# Exploring a minibinder against a SIMPL domain-containing protein

Our target was a SIMPL domain-containing protein from Herbinix.

Target sequence: MENNFQIKRDQNIMTVTGTGKVKVIPDMVVIRLGVLTSGDNLSSVQEENARISQAVLESLNQIGITDIATFQYLIDKIYDFQNGIRIDRGFSVRHIFEIRTHMIDMSGIIIDTAVSMGANLVELISFEVSETETYYLEALSLALTNGTIKARSIAEKFNAKLNPIPTRIIENTSPSVSPSRTFLREDIVTTPIEPGATSIEAFVTLEFSYS

Starting binder sequence: SELRRRLAELEERLREVRERLIRFAQRYFRVYQSGDPDAERRMRQLLEEYREIRRDLRRYLREAEEVKRQLQ

Folding the sequences together gives this model.
């Protein structure tokens, strides 16, 4: 009989799960908006798109919005099918910017400025938390506490003494950060959009010994 | 035609509203950056002006699109 195992040490083991949640108000907004142009001549469609896109970019810079990057630039050929025949309908050019800012209250102003200069696509408004690590560590602390309280209650129910230090800690590595996202169907936003609180969650599995 | 004359009028009104919007947004941004203890109150007051600008902008854009459709 080999006793190289601590297997007998494990005969009084309980396993519990713990959860922790922190509610946080988003402090950043991500906006995706841009310009779609179309027509028969690719050079003309591209030139029009470039002119409008530049006007949009310059107007946002003028109002202090500088964290702007191209998210998507696509050129497509457009075809129709009539009586089984492919009909060439020209080209489209799609240029989407991604805008990031901590000035959440400027979201409507940003969109209206871009639209006023010719932006005709508004695809995403997402309210996000920029410093998630600190809030996740707080959620993790709550999850550890939650699991420990469960284990202590179970041990007490059976008149057992819990070893307060877990023999194993498993952290769930899929943190749940749920940003507030709005996908716009229309090129017009008629109501104010305010972020609600979002949740940052942590999950643990704890093993404890008891006696 | 009458529709072309109407479109030209709407485009002039749109130009004017765009200028109002840019000047407003620049004022709003300066207050945001200022560090003034009164900045939050001043920004709330400015948002009343913004509502009026936004209403005009969206109305003229819709009217211009409608006239463009009628010209086609």

Every structure and outcome here was computed, and none was checked by experiment.

## 1. p.Tyr50Gln and p.Leu61Met

The first candidate carried p.Tyr50Gln and p.Leu61Met on the binder's second helix, and predicted binding was far weaker. Tyr50 had rested against target Ile109, hydrogen bonding to Asp112 and the backbone of Gly108 and Ile109. Binder Leu61 had only grazed target Val115.

No reliable complex emerged. Losing the ring and its far-reaching hydroxyl seemed the likelier cause, although the changes were not separated. The starting binder remained the working design.

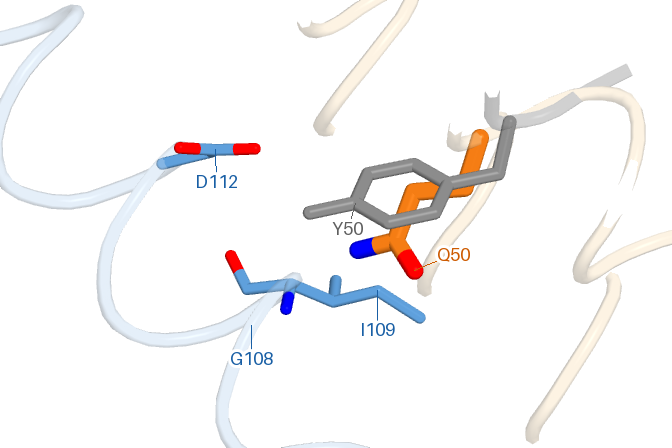
Binder p.Tyr50Gln overlaid on the earlier pose, with the old side chain gray, the new one orange, and target Gly108, Ile109 and Asp112 blue. In every panel, a dashed line is a polar contact in that particular model; a bond that most other predictions lack is treated as absent in the text.

## 2. p.Ala25Gly and p.Phe29His

On the first helix, p.Ala25Gly and p.Phe29His together were predicted to stabilize the complex. His29 lay against target Ile63, Gly64 and Met103, as phenylalanine had. Binder Ala25 had pressed on target Ile63, whereas glycine merely brushed Ile63, Met106 and Ile109.

Meanwhile, binder Ile22 gained contact with target Ser59 and Gln62. Perhaps the smaller residues let the helix settle differently while keeping a ring at 29. This candidate became the working design.

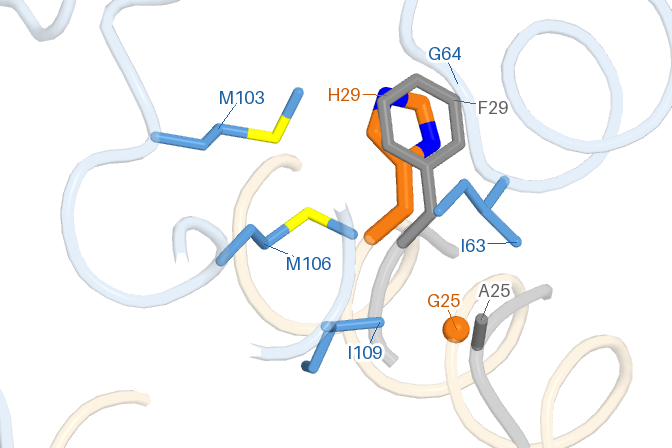
Binder p.Phe29His and p.Ala25Gly beside target Ile63, Gly64, Met103, Met106 and Ile109.

## 3. p.Arg18Tyr and p.Arg58Tyr

One change on each helix, p.Arg18Tyr and p.Arg58Tyr, brought a large predicted loss. Tyr18 still touched target Ser116 and Met117 but lacked arginine's hydrogen bond to the Ser116 backbone. Binder Ile22 also lost its hold on target Ile63 and Met117.

Binder position 58 traded glancing contact with target Asp187 and Ile188 for packing and a hydrogen bond with Asp112. That new bond apparently could not repay the losses along the first helix.

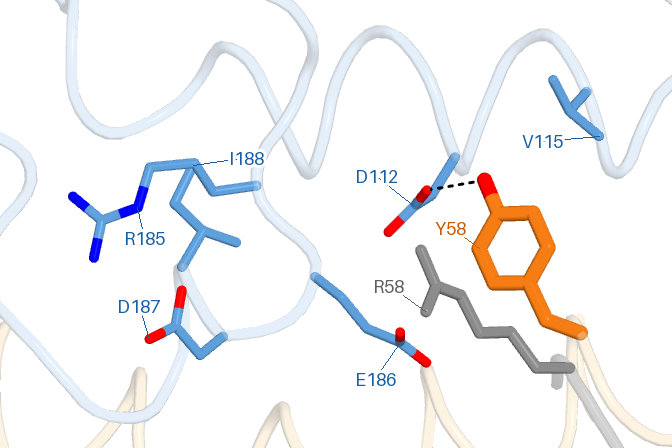
Binder p.Arg58Tyr among target Asp112, Val115, Asp187 and Ile188.

## 4. p.Arg18Lys and p.Tyr50Asn

Next came p.Arg18Lys with p.Tyr50Asn, a pair expected to hurt binding badly. Lys18 kept the bond to the backbone of target Ser116, though it no longer touched Met117. The short binder Asn50 lost all of tyrosine's contacts with target Gly108, Ile109 and Asp112.

Binder Arg54 picked up contact with target Gly108, but that was probably a poor substitute for the tyrosine. The working design stood.

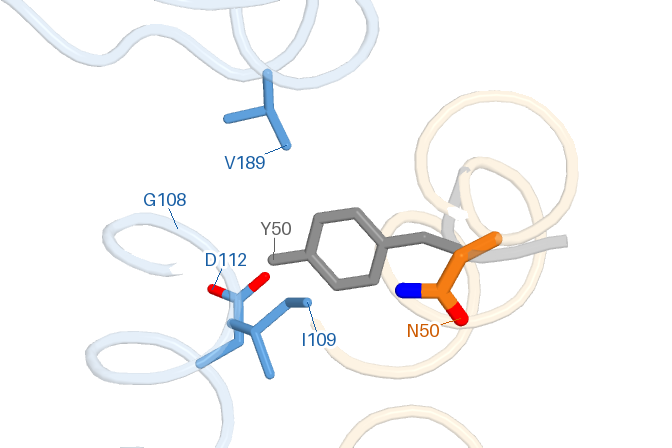
Binder p.Tyr50Asn with target Gly108, Ile109, Asp112 and Val189.

## 5. p.Tyr50Asn and p.Lys68Arg

With p.Tyr50Asn and p.Lys68Arg, both on the second helix, predicted binding was weaker. Position 68 made no lasting target contact as either residue. In place of tyrosine's bonds and packing, Asn50 only skimmed target Ile109.

Binder Ile22 and Tyr28 also parted from target Met117 and Ile109, respectively. This suggested that, in this working design, the tyrosine helped seat the neighbouring helix too.

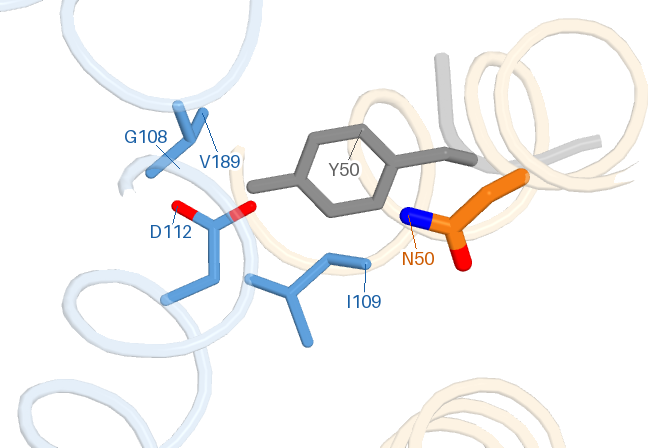
Target Gly108, Ile109, Asp112 and Val189 around binder p.Tyr50Asn.

## 6. p.Arg18Ser and p.Leu57Lys

Combining p.Arg18Ser with p.Leu57Lys was predicted to destabilize the complex severely. Arg18 had bonded to target Ser116, while Leu57, on the binder's second helix, had leaned on target Asp112 and Ser116.

The candidate could not be placed with confidence, so its contacts were unknown. Serine may have been too short to reach the backbone, and lysine may have put a charge where leucine's nonpolar branch fitted better.

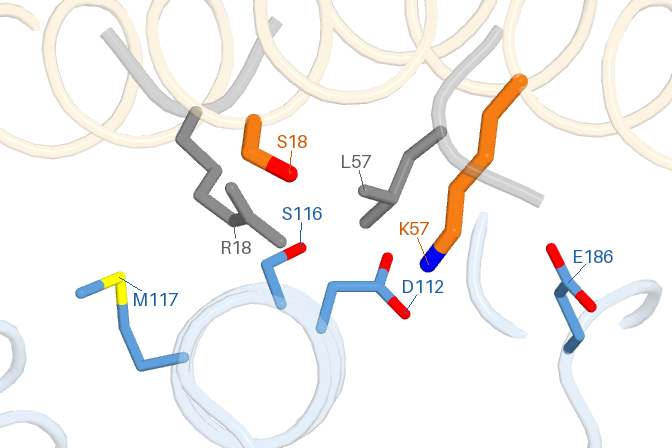
Binder p.Leu57Lys and p.Arg18Ser near target Asp112, Ser116, Met117 and Glu186.

## 7. p.Leu21Phe and p.Arg51Leu

The pairing of p.Leu21Phe and p.Arg51Leu gave a steep predicted loss. Leu21, on the first helix, had nestled against target Asp112 and Thr113. Binder Arg51, on the second, had no regular partner on the target.

There was no trustworthy arrangement to inspect. Phenylalanine is hydrophobic like leucine but larger and flat, so a poor fit at 21 was a plausible explanation.

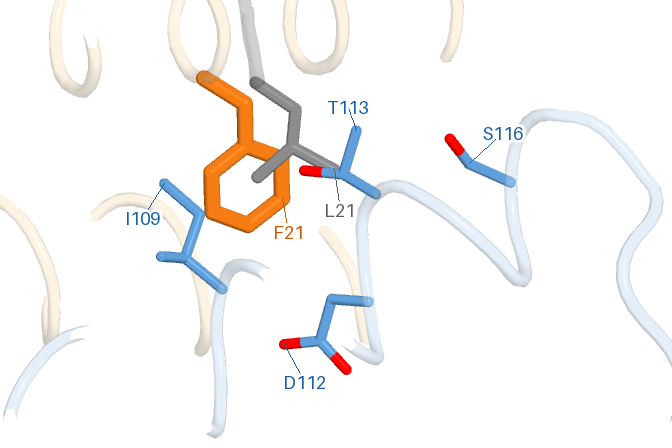
Binder p.Leu21Phe beside target Ile109, Asp112, Thr113 and Ser116.

## 8. p.Arg51Tyr and p.Leu57Lys

When p.Arg51Tyr accompanied p.Leu57Lys, predicted binding was much weaker, with no dependable docking. Of the two original residues, only Leu57 had steadily touched the target, at Asp112 and Ser116.

You might have expected lysine to pair with that aspartate, yet both candidates carrying it fared poorly. The spot seemed to prefer nonpolar packing, although neither candidate tested the lysine alone.

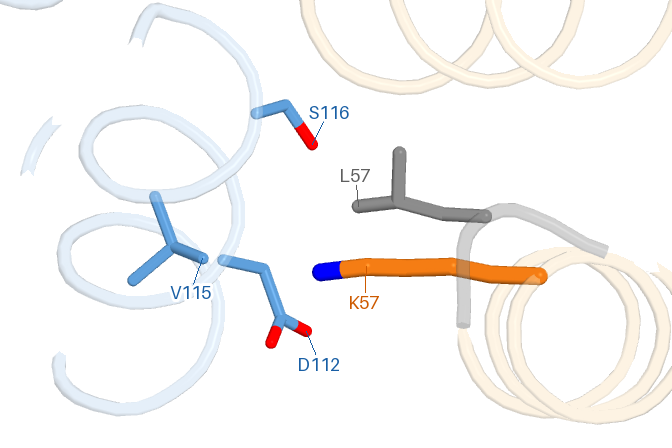
Binder p.Leu57Lys with target Asp112, Val115 and Ser116.

## 9. p.Leu21Gln and p.Tyr32Asn

Back on the first helix, p.Leu21Gln and p.Tyr32Asn were expected to hurt greatly. Leu21 had covered target Asp112 and Thr113, and binder Tyr32 had met target Met103. Where the altered binder would sit was uncertain.

Amides are costly to remove from water unless they find hydrogen bond partners, so either replacement might have spoiled a packing site.

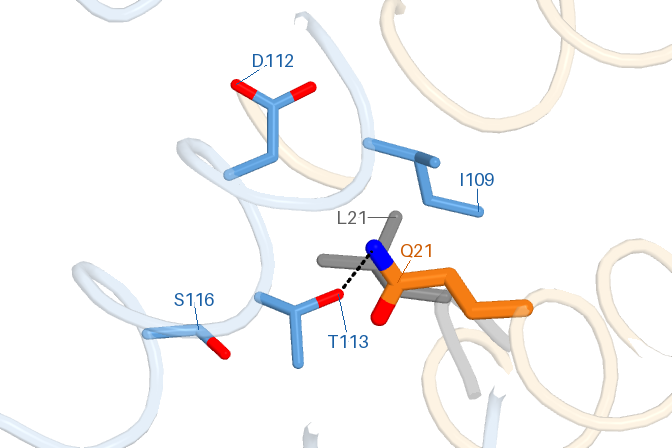
Binder p.Leu21Gln near target Ile109, Asp112, Thr113 and Ser116.

## 10. p.Tyr28Ile and p.Tyr50Asn

For p.Tyr28Ile with p.Tyr50Asn, the prediction was a strongly destabilized complex. Tyr28 had reached from the first helix to target Met106 and Ile109, while binder Tyr50 had held the same isoleucine from the second.

No convincing placement was found. Removing both rings probably left this hydrophobic patch poorly covered, and candidate 2 remained the working design.

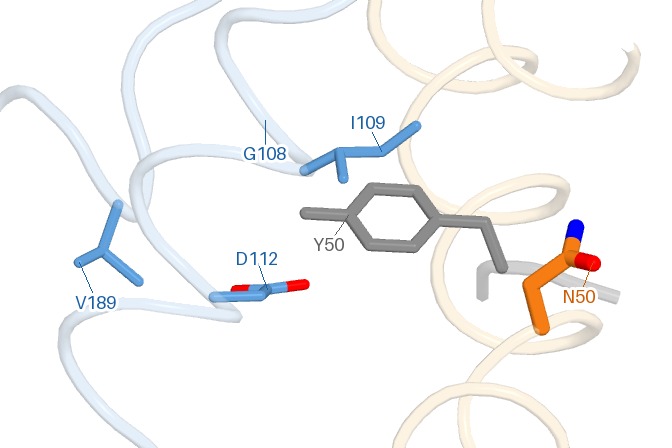
Binder p.Tyr50Asn alongside target Gly108, Ile109, Asp112 and Val189.

## 11. p.Arg18Lys and p.Phe24Val

Two first-helix changes, p.Arg18Lys and p.Phe24Val, produced a predicted gain. Lys18 preserved the hydrogen bond to the target's Ser116 backbone while releasing Met117. Binder Val24 gave up phenylalanine's contact with target Ile109.

Binder Tyr28 exchanged target Ile109 for Met103. Binder Tyr50 lost its bond to the target's Ile109 backbone, and binder Leu57 left target Ser116. These contacts, mostly losses, did not explain the improvement. Both changes entered the working design.

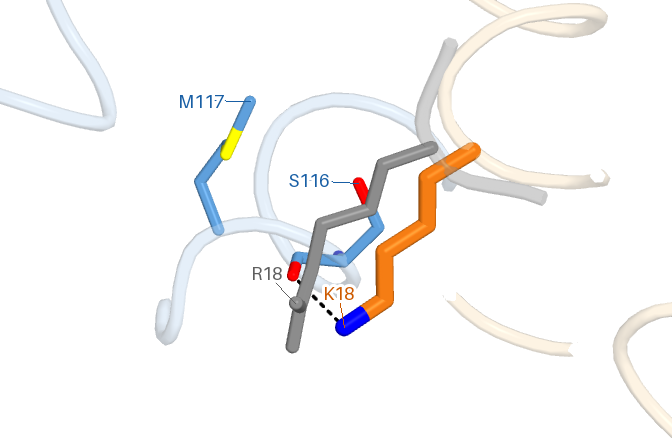
Binder p.Arg18Lys beside target Ser116 and Met117.

## 12. p.Gln45Glu and p.Tyr50Asn

On this new background, p.Gln45Glu and p.Tyr50Asn left predicted binding about the same. Position 45, on the second helix, had no steady target contact before or after. Asn50 lost tyrosine's hold on target Gly108, but this time kept contact with Ile109 and a hydrogen bond to Asp112.

Binder Tyr28 and Leu47 also closed onto target Ile109, and binder Lys18 reached target Met117. These additions may have compensated for the missing ring, but the candidate was not adopted.

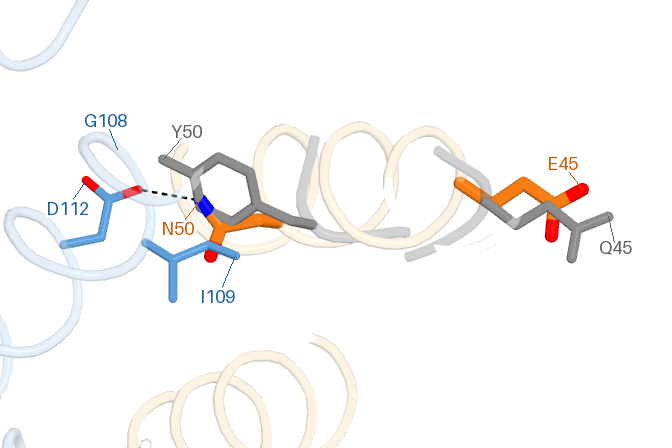
Binder p.Tyr50Asn and p.Gln45Glu with target Gly108, Ile109 and Asp112.

## 13. p.Glu16Gly and p.Gln33Asn

Introducing p.Glu16Gly and p.Gln33Asn made no appreciable difference to predicted binding. Neither first-helix position engaged the target consistently in either form, which probably explained the tolerance. Binder Arg58 gained a hydrogen bond to the backbone of target Val189 without evident benefit, and the working design stayed.

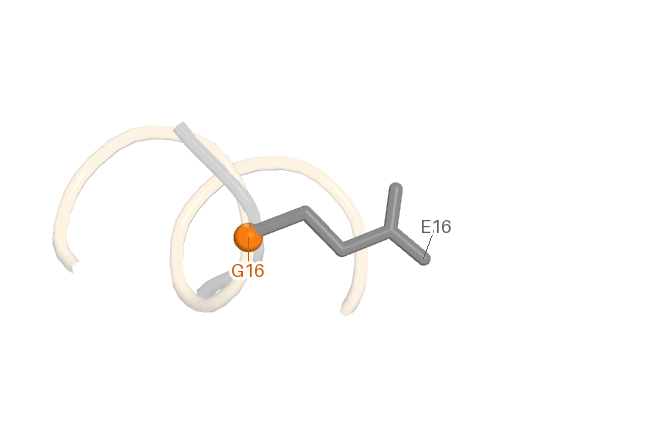
Binder p.Glu16Gly, with no target residue near enough to draw.

## 14. p.Arg13Lys and p.Tyr50Asn

Together, p.Arg13Lys and p.Tyr50Asn were expected neither to help nor to hurt. Position 13, on the first helix, remained outside the interface. Asn50 again let go of target Gly108 while retaining Ile109 and the bond to Asp112.

The extra contacts from binder Lys18, Tyr28 and Leu47 returned as well, supporting the idea that asparagine's acceptability depended on the surrounding design. Neither change was kept.

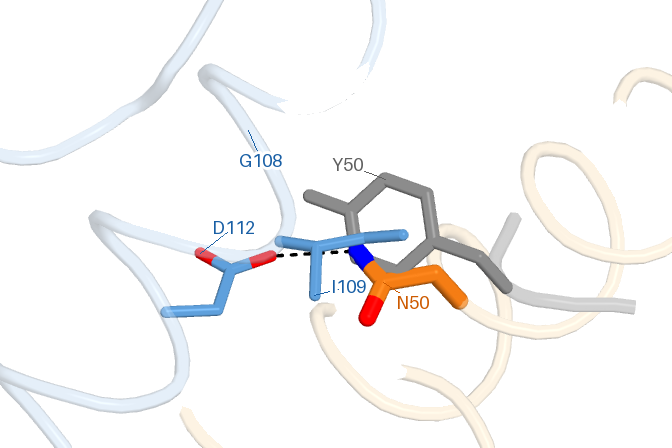
Target Gly108, Ile109 and Asp112 beside binder p.Tyr50Asn.

## 15. p.Lys18Glu and p.Tyr32Ala

With p.Lys18Glu and p.Tyr32Ala, predicted binding became weaker. Glu18 still touched target Ser116 but lost the backbone hydrogen bond, as expected for a carboxylate with no hydrogen to donate.

Binder Ala32 retained contact with target Met103, which binder Gln33 joined and Tyr28 left. Binder Arg58 also met target Val189. The missing bond, the smaller surface at 32, or both could have caused the decline.

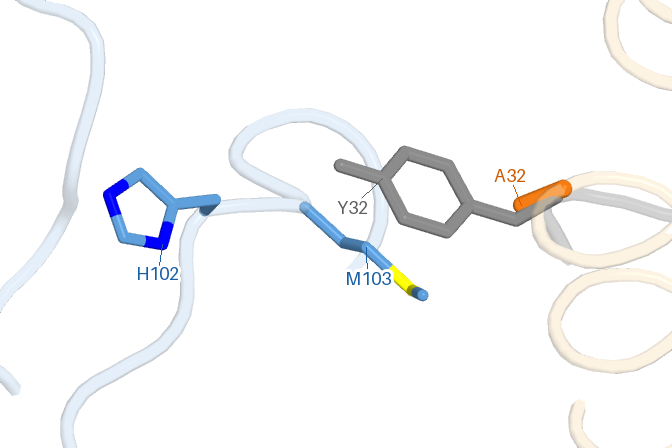
Binder p.Tyr32Ala near target His102 and Met103.

## What the predictions favored

The best design was candidate 11, carrying p.Arg18Lys, p.Phe24Val, p.Ala25Gly and p.Phe29His. Its interface was modelled with confidence, and its predicted binding was far stronger than the starting binder's.

Final binder sequence: SELRRRLAELEERLREVKERLIRVGQRYHRVYQSGDPDAERRMRQLLEEYREIRRDLRRYLREAEEVKRQLQ

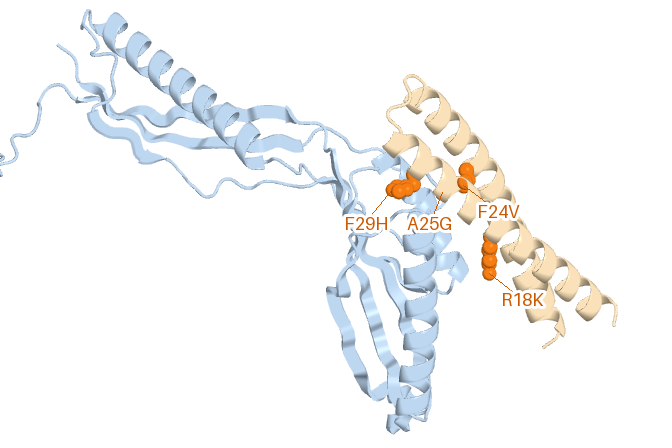
The final complex, with the target pale blue, the binder pale orange, and side chains that differ from the start as orange spheres.

Because changes always came in pairs, the preferences at single positions remained inferences. The predictions favored a long hydrogen bond donor at binder position 18, lysine or arginine, for the backbone of target Ser116. Next to it, they favored binder Leu21 against target Asp112 and Thr113. Binder Ile22 and Gln26, never varied, covered target Ile63, with the glutamine also bonding to the target's Gln62 backbone.

Rings at binder positions 28, 29 and 32 suited the hydrophobic surface around target Ile63, Met103 and Met106, while smaller residues served at binder positions 24 and 25. On the second helix, Tyr50 engaged target Gly108, Ile109 and Asp112, flanked by binder Leu47 on target Asp105 and binder Arg54 on target Thr190. Asparagine matched that tyrosine only once the binder carried Lys18 and Val24.

The predictions argued against binders with tyrosine, serine or glutamate at 18, phenylalanine or glutamine at 21, or lysine at 57. They also discouraged stripping the rings from 28 and 32, or shortening residue 50 unless its neighbours could take over the packing against target Ile109.